# Mutating a nanobody against a nucleotide kinase

The target is a nucleotide kinase, or possibly one domain of it: MNDNVNHPNHYVKGEIECIDCIKSAIVGKVGIEAFCVGNAIKYLFRYEEKNGIEDVKKARWYIDRLIKELENG

The starting nanobody, numbered sequentially along its chain rather than by an antibody scheme, is: DVQLVESGGGLVQAGGSLRLSCAASGFTFSDYIMYWGRQAPGKGREWVSGIDDEIPLIAYASSVKGRFTISRDNAKNTLYLQMNNLKPEDTALYYCVKELPYPSGPPESEDDNLYWGQGTQVTVSS

Computed backbone of the complex, before any changes:
């Protein structure tokens, strides 16, 4: 198995891969809600190894988009 | 300059299929989350599907799940939407949509912090 070779290092840390965190977090969610949760987690998981504060700002954007969806929904 | 050029729309009978394409240029395509959106006559813009840039995260609006498939080809800078079992309710102008590189603030509307193409028309007759 070469999962670690096929996944960028900024998504493989500690004992749990980013995608596994996302899969658990989006259970029971669909559509744009699931997409926002997943991408917020992705950006918070990777920012130190990638785009720094800009990834944190992207995570905030997806959290805010999710809030808007829940408030209007 | 960022350009998103949608194609593949047309007139199709209910139950039919279409494959939409979006040719992207002016940015590093593989670095950005991409979406399809649509606008039916007399309605606001609606998010249809999104596909992540690096992880296998794909999501669909409930109205299209099981019938539509989003995909991307990073080598060709192209986003796709395979639309099967089309219904008259799918009639809309379909847009390729790009995530912005650095959002300046919270989303105030569906259009904020996203870049939308010109659209390709899909018309489904009964």
């Amino acid at each position: 198995m070469n999962d670690n070779v096929n996944h960028p290092n900024h998504y493989v840390k500690g004992e749990i891969e980013c995608i596994d965190c996302i899969k658990s977090a989006i259970v029971g969610k669909v559509g744009i809600e699931a997409f926002c949760v997943g991408n917020a987690i992705k950006y918070l998981f990777r920012y130190e190894e990638k785009n720094g504060i800009e990834d944190v700002k992207k995570a905030r954007w997806y959290i805010d988009r999710l809030i808007k969806e829940l408030e209007n929904g | 300059d960022v350009q998103l050029v949608e194609s593949g729309g047309g007139l199709v009978q209910a139950g039919g299929s279409l494959r939409l394409s979006c040719a992207a240029s002016g940015f590093t395509f593989s670095d950005y989350i991409m979406y399809w959106g649509r606008q039916a006559p007399g309605k606001g813009r609606e998010w249809v599907s999104g596909i992540d840039d690096e992880i296998p995260l794909i999501a669909y609006a409930s109205s299209v799940k099981g019938r539509f498939t989003i995909s991307r080809d990073n080598a060709k800078n192209t986003l796709y939407l395979q639309m099967n079992n089309l219904k008259p309710e799918d009639t809309a102008l379909y847009y390729c949509v790009k995530e912005l590189p650095y959002p300046s603030g919270p989303p105030e509307s569906e259009d904020d912090n996203l870049y939308w193409g010109q659209g390709t028309q899909v018309t489904v007759s009964s």

Every structure and every effect on binding described here is a computational prediction, and none has been measured.

1. Leu100Trp, in CDR3 of the starting design, is predicted to leave binding about the same. The leucine only grazes the target's Lys58, and the much larger tryptophan does no more, while the binder's Pro103 loses its packing against Lys58 and Trp61. The extra bulk appears to find no surface to cover, and the starting design remains the template, the best design so far and the basis for the next variant.

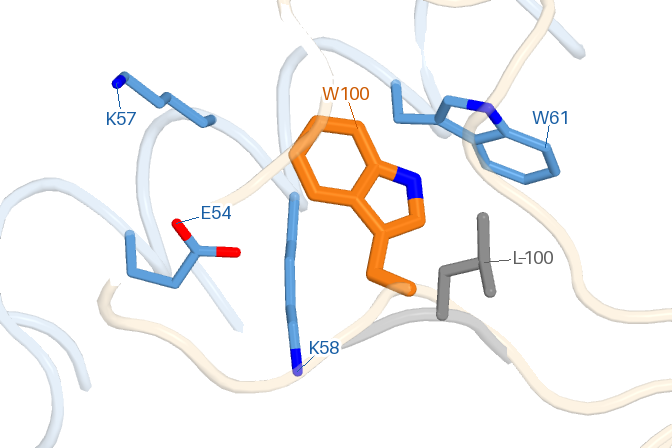
Leu100Trp is shown near target Glu54, Lys57, Lys58 and Trp61, with the old side chain gray, the new one orange and the target's residues blue. Dashes in these pictures mark polar contacts in a single prediction; the text follows the consensus of the predictions, so the two can differ.

2. With Asp112Tyr, also in CDR3, no appreciable change in affinity is expected. The aspartate has only slight contact with the target's Trp61, whereas the tyrosine packs against it and hydrogen-bonds to Arg60. However, the binder's Pro103 and Pro107 come away from Trp61, and Pro106 from Asp64. The loop seems to trade one set of contacts for another, and the mutation is not kept.

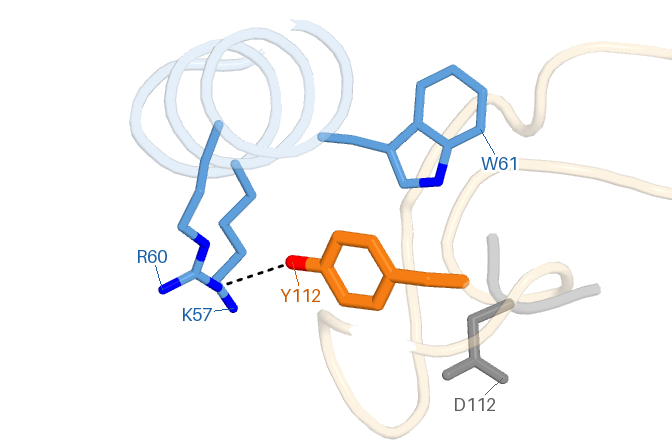
Asp112Tyr is shown with target Lys57, Arg60 and Trp61, the old binder overlaid on the new pose.

3. The variant combining Gly50Ala in CDR2 with Glu99Tyr and Pro106Thr in CDR3 is expected to be a weaker binder. Glu99 hydrogen-bonds to the target's Tyr43 and Tyr62 and forms a salt bridge with Lys58. Tyrosine packs against Lys58 and Trp61 but makes none of these polar links. Ala50 gains packing on target Phe35, and Thr106 gives up the proline's contact with Asp64. Removing a well-paired carboxylate is the likeliest cost, although it is not tested alone. The template stands.

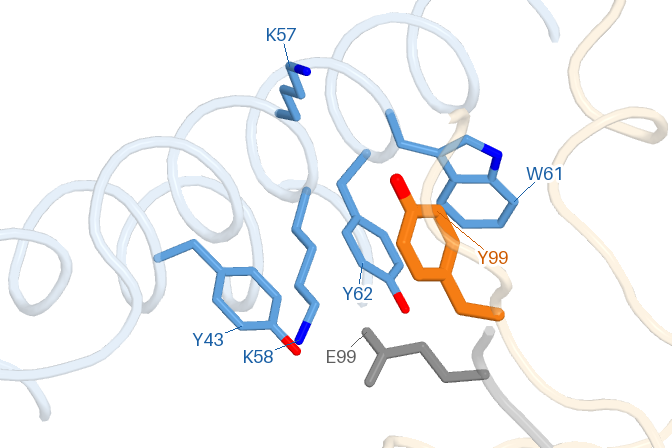
Glu99Tyr is shown among target Tyr43, Lys57, Lys58, Trp61 and Tyr62.

4. Tyr32Trp and Ile33Met in CDR1, together with Leu114Met in CDR3, are expected to reduce affinity. Met33 covers the same target residues as the isoleucine (Phe35, Asn39, Tyr43 and Tyr62), Trp32 merely brushes Lys58, and Met114 gains packing on Trp61. Elsewhere, the salt bridge from the binder's Glu99 to Lys58 disappears, which may outweigh the added nonpolar contact. All three mutations are discarded.

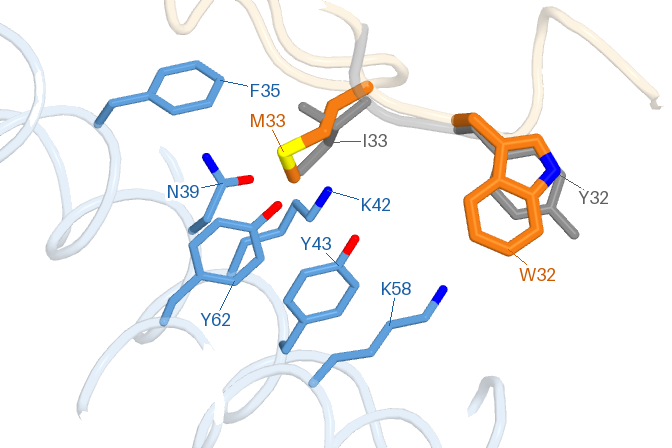
Ile33Met and Tyr32Trp are shown with target Phe35, Asn39, Lys42, Tyr43, Lys58 and Tyr62.

5. For Ile33Leu, Pro56Phe and Ser109Leu, one in each CDR, predicted binding is weaker. Leu33 no longer reaches the target's Tyr43, and the binder's Ile55 and Pro106 lose their packing on Lys42 and Asp64, respectively. Phe56 adds contact with target Tyr11, and Leu109 with Lys68. Hydrophobic gains at the margins apparently fail to repay losses nearer the centre, so the starting design is retained.

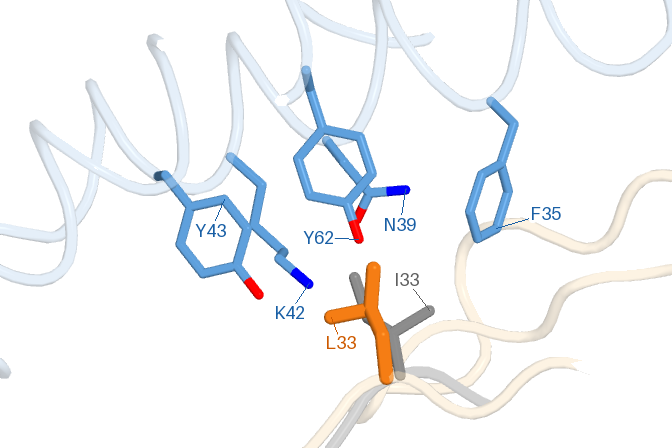
Ile33Leu is shown beside target Phe35, Asn39, Lys42, Tyr43 and Tyr62.

6. A variant carrying Ile33Thr in CDR1 with Pro103Tyr and Pro107Phe in CDR3 is predicted to bind better. Threonine keeps the isoleucine's branched shape and its packing on target Phe35, but adds hydrogen bonds to Asn39, Lys42 and Tyr43, polar groups that a hydrocarbon side chain cannot satisfy. Where Pro103 lies against Lys58 and Trp61, Tyr103 spreads over Arg60, Trp61 and Asp64, hydrogen-bonding to Asp64 and making a backbone hydrogen bond with Arg60. Phe107 keeps contact with Trp61 and Arg65 and exchanges Asp64 for Lys68. Aromatic rings plausibly suit this helix face, with its tryptophan and long basic side chains. The credit cannot be divided among the three mutations, and all enter the new template.

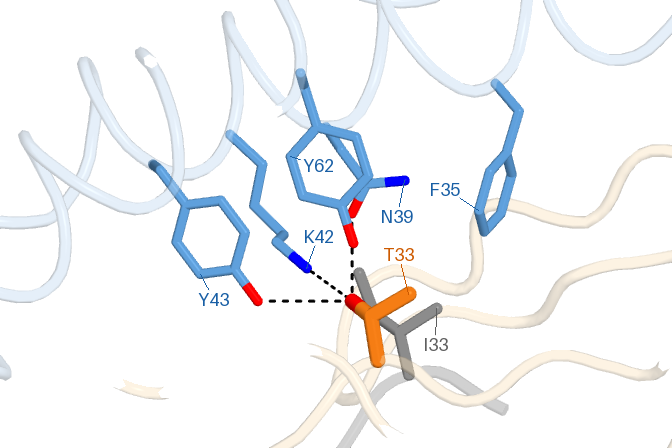
Ile33Thr is shown with target Phe35, Asn39, Lys42, Tyr43 and Tyr62.

7. Gly50Ser in CDR2, with Pro101Val and Ser104Thr in CDR3, is expected to reduce affinity sharply. Ser50 packs against the target's Phe35, but Val101 loses the proline's packing on target Glu54, and Thr104 makes no lasting contact. The binder's Thr33 also loses its hydrogen bonds to Lys42 and Tyr43. Filling the space left by Gly50 may disturb that network, though the CDR3 mutations could equally be responsible. None is carried forward.

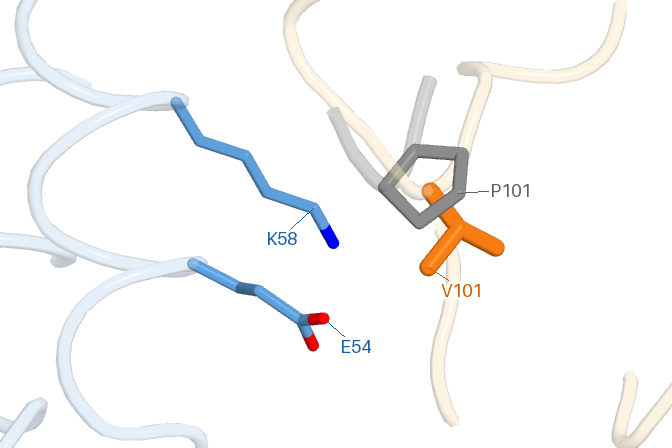
Pro101Val is shown near target Glu54 and Lys58.

8. Predicted binding is much weaker when Thr33Ser is paired with Leu57Asp in CDR2. Serine still hydrogen-bonds to the target's Asn39 and Lys42 but, lacking threonine's methyl group, loses the packing on Phe35, and the bond to Tyr43 goes too. Leu57 lies against target Phe35, Gly38 and Asn39, which aspartate hardly reaches. Both mutations strip nonpolar cover from Phe35, and a charge is probably a poor match for that patch. The template is unchanged.

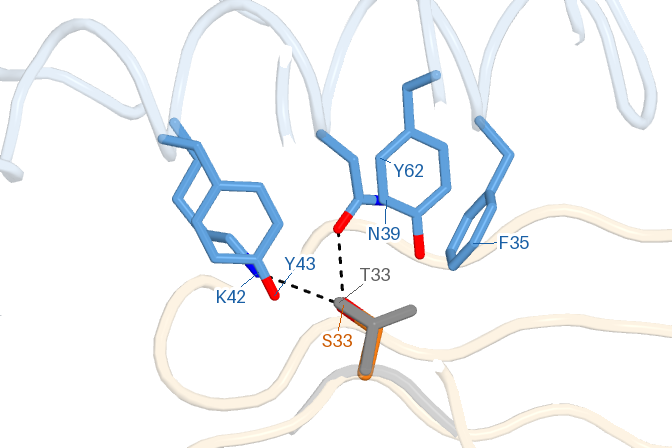
Thr33Ser is shown with target Phe35, Asn39, Lys42, Tyr43 and Tyr62, the old binder superimposed on the new pose.

9. Asp52Glu in CDR2, combined with the reversion Tyr103Pro, is expected to give a far weaker binder. Glu52 preserves the salt bridge to target Lys42 and adds a hydrogen bond to Asn39. Pro103 packs against Lys57, Lys58 and Trp61 but forfeits all of the tyrosine's contacts with Arg60 and Asp64. Since the charge at 52 is conserved, the lost tyrosine is the more likely cause. The variant is set aside.

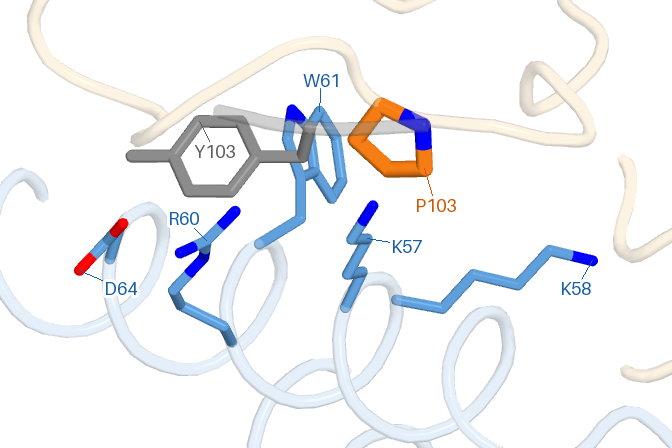
Tyr103Pro is shown with target Lys57, Lys58, Arg60, Trp61 and Asp64.

10. Pairing Asp52Glu with Pro101Asp leaves predicted binding essentially where it is. Glu52 again engages the target's Lys42 and Asn39, while Asp101 gives up the proline's packing on target Glu54 and only skims Lys58. The result points further toward Tyr103Pro as the main cost in variant 9, although the two mutations here could be offsetting each other. The template stays as it is.

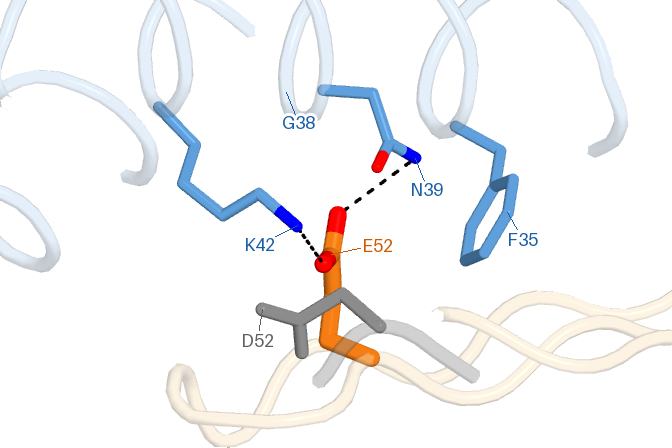
Asp52Glu is shown with target Phe35, Gly38, Asn39 and Lys42.

11. Thr33Ile, Asp52Glu and Tyr103Pro together are predicted to bind worse than the template. Ile33 packs against the target's Phe35, Tyr43 and Tyr62 but makes none of the threonine's hydrogen bonds, Glu52 keeps the salt bridge to Lys42, and Pro103 again abandons Arg60 and Asp64. The decline is smaller than in variant 9, which differs only in having Thr33, so any advantage of threonine seems to depend on its surroundings. These mutations are dropped.

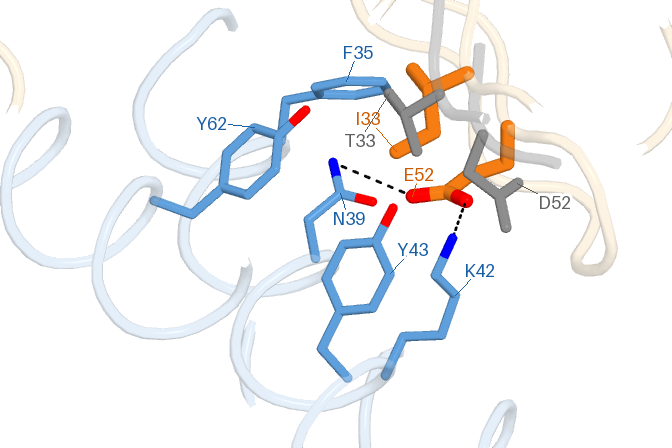
Thr33Ile and Asp52Glu are shown among target Phe35, Asn39, Lys42, Tyr43 and Tyr62.

12. On its own, Asp52Asn is expected to reduce affinity greatly. Asparagine is nearly the same size as aspartate, still packs against target Lys42 and gains a hydrogen bond to Asn39, but it cannot form the salt bridge. The binder's Thr33 also loses its bond to Tyr43, though that happens in variant 10 without an overall penalty. The negative charge thus appears to be what matters at 52, and the aspartate is retained.

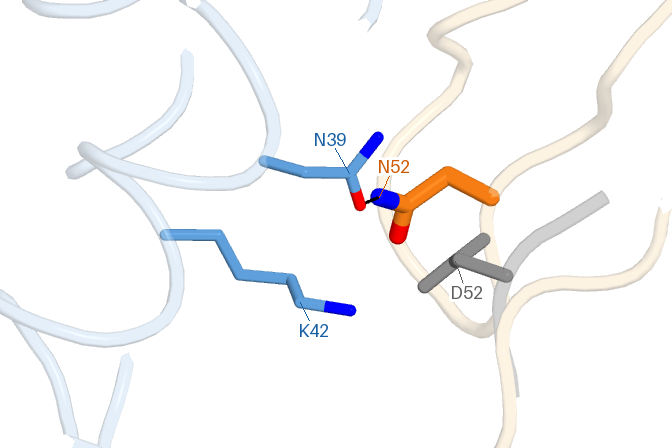
Asp52Asn is shown beside target Asn39 and Lys42.

13. The CDR2 variant with Ile51Val, Asp53Asn and Leu57Val is predicted to bind much worse. Position 51 is only marginally in contact with target Phe35, before or after. Asn53 replaces salt bridges to Lys42 and Arg46 with a hydrogen bond to Lys42, and the shorter Val57 keeps Phe35 but no longer packs against Gly38 or Asn39. Lost charge and lost reach may both contribute, and the template is kept.

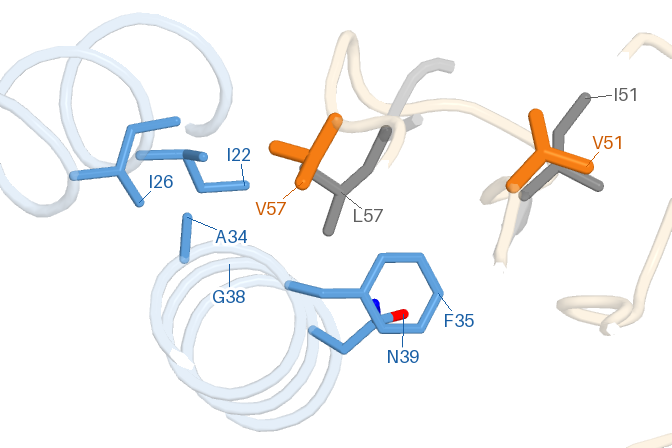
Leu57Val and Ile51Val are shown with target Ile22, Ile26, Ala34, Phe35, Gly38 and Asn39.

14. Tyr35Trp in CDR1, with Tyr102Gly in CDR3, is expected to enhance affinity. Trp35 gives up the tyrosine's hydrogen bond to target Tyr62 but packs against Phe35, Trp61 and Tyr62, so its larger ring system spans aromatic residues from two helices. Gly102 loses most of the contact with target Lys57, and the backbone hydrogen bond with Arg60 passes from the binder's Tyr103 to Ser104. Better aromatic packing, a more flexible loop, or both could account for the gain. This variant becomes the template.

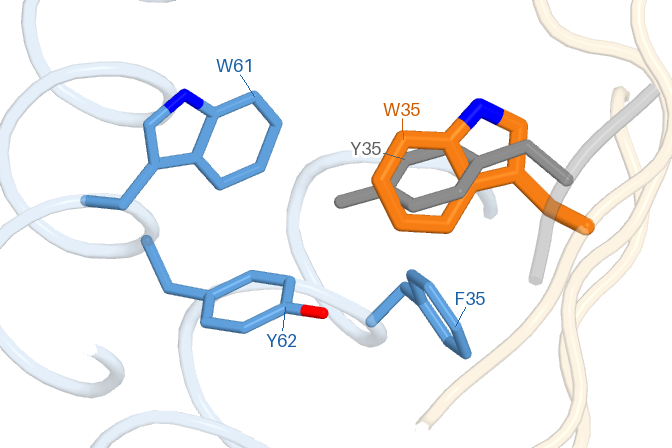
Tyr35Trp is shown against target Phe35, Trp61 and Tyr62.

15. With Thr33Ile, Glu108Gln and Leu114Met, predicted binding is far weaker. Position 108 has no persistent target contact in either form, and Met114 packs on target Trp61 as the leucine does. The clearest change is at 33, where isoleucine adds packing but removes the hydrogen bonds to Asn39, Lys42 and Tyr43. The binder's Asp53 also loses a salt bridge to Lys50. The polar losses probably dominate in this template, which is retained.

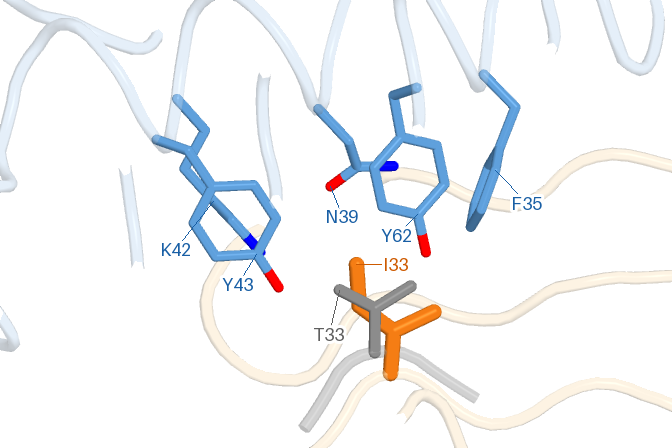
Thr33Ile is shown with target Phe35, Asn39, Lys42, Tyr43 and Tyr62.

16. The single mutation Asp53Thr is expected to make a weaker binder. The aspartate forms salt bridges with the target's Lys42, Arg46 and Lys50, whereas threonine offers only a hydrogen bond to Lys42. The binder's adjacent Glu54 also lets go of target His10 and Tyr11. As with asparagine in variant 13, a neutral side chain seems a poor substitute beside this basic cluster, and Asp53 stays.

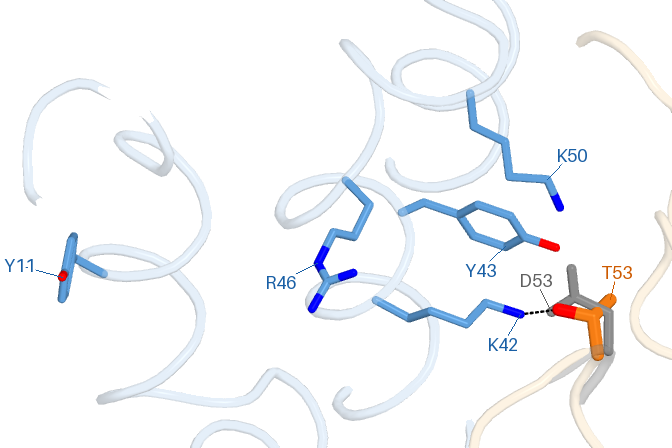
Asp53Thr is shown with target Tyr11, Lys42, Tyr43, Arg46 and Lys50.

17. Leu57Thr alone is predicted to bind much worse. Like the valine in variant 13, threonine packs against target Phe35 but falls short of Gly38 and Asn39. New contacts elsewhere, including a salt bridge from the binder's Asp31 to Lys50, do not compensate. Because Gly38 has no side chain, it presumably leaves a hollow on the helix that leucine is long enough to fill. The mutation is rejected.

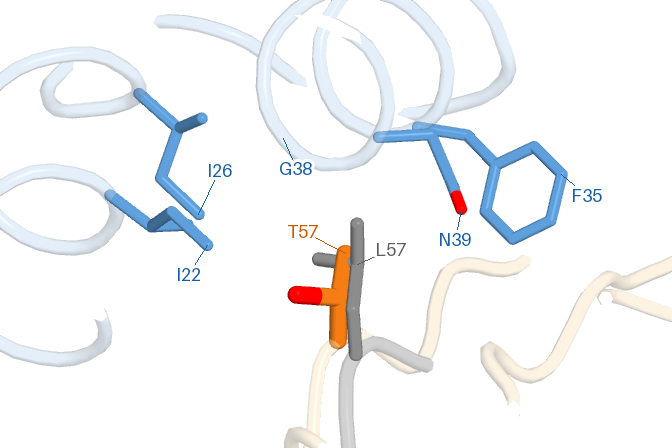
Leu57Thr is shown near target Ile22, Ile26, Phe35, Gly38 and Asn39.

18. Predicted binding is stronger with Pro101Asp alone. Its own contacts do not explain this: the proline only grazes the target's Glu54 and Lys58, and the aspartate sits close to the like charge of that glutamate. The benefit may be indirect, since the binder's Gly102 gains a backbone hydrogen bond to target Glu54, its Tyr60 gains a backbone-to-backbone bond with Gly31, and its Ile55 packs on Cys18, although some contacts with Lys58 and His10 are lost. Removing the proline may let the loop settle differently, and variant 10, where this mutation brings no net gain, has both Glu52 and an earlier template. Asp101 joins the template.

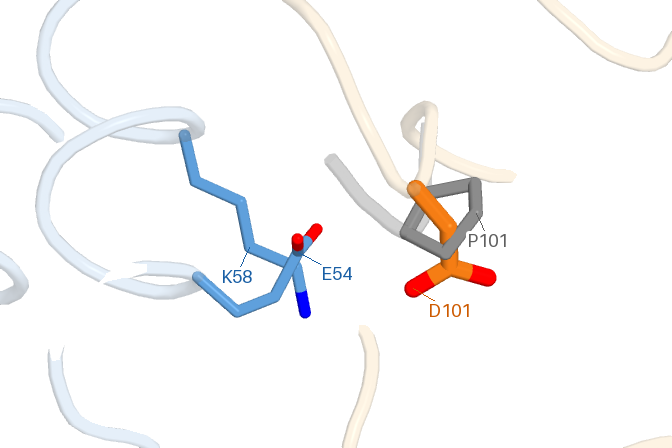
Pro101Asp is shown beside target Glu54 and Lys58.

19. Leu57Trp is expected to reduce affinity. Tryptophan keeps the leucine's contacts with target Phe35, Gly38 and Asn39 and extends to Ile19, Ile22, Ile26 and Ala34. However, the binder's Ile55 loses its packing on Ile22, and Asp53 its salt bridge to Lys50. The large ring may crowd its CDR2 neighbours, so that touching more of the target does not mean a better fit. Leu57 is retained.

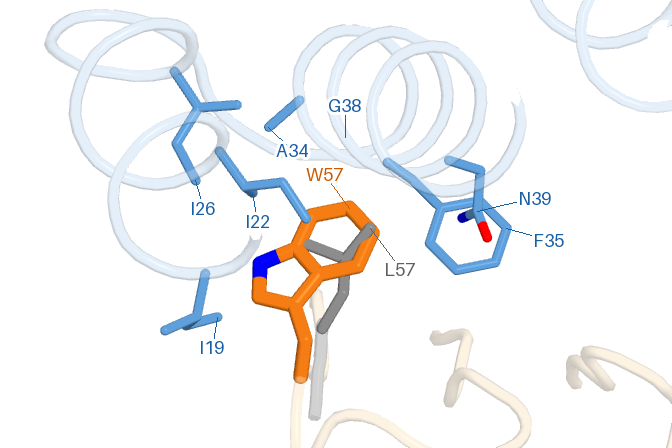
Leu57Trp is shown among target Ile19, Ile22, Ile26, Ala34, Phe35, Gly38 and Asn39.

The best design overall is variant 18, which carries Ile33Thr, Tyr35Trp, Pro101Asp, Tyr102Gly, Pro103Tyr and Pro107Phe. Its interface is modelled with confidence, and it is expected to be a much stronger binder than the starting nanobody.

Its sequence is: DVQLVESGGGLVQAGGSLRLSCAASGFTFSDYTMWWGRQAPGKGREWVSGIDDEIPLIAYASSVKGRFTISRDNAKNTLYLQMNNLKPEDTALYYCVKELDGYSGPFESEDDNLYWGQGTQVTVSS

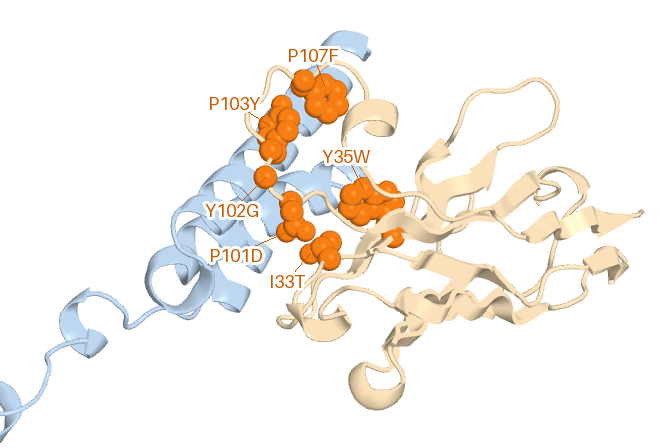
The whole final complex is shown with the target pale blue, the binder pale orange and the side chains that differ from the start as orange spheres.

For this target, the predictions favor a binder that meets the basic stripe of Lys42, Arg46 and Lys50 with acidic side chains, here at binder positions 52 to 54, and that keeps Glu99 paired with Tyr43, Lys58 and Tyr62. They favor leucine at 57, a medium-sized hydrophobic residue over target Phe35 and Gly38. In the company of the other retained mutations, they also favor threonine at 33, which both packs and hydrogen-bonds, tryptophan at 35 among the target's aromatic residues, and aromatic rings at 103 and 107 along the helix face around Trp61. Aspartate at 101 and glycine at 102 are preferred as well, perhaps for the loop shape they allow. The changes to avoid, on these predictions, are neutralising 52 or 53, shortening or greatly enlarging 57, and returning 103 to proline, while extra bulk at 100 or 112 offers no expected gain.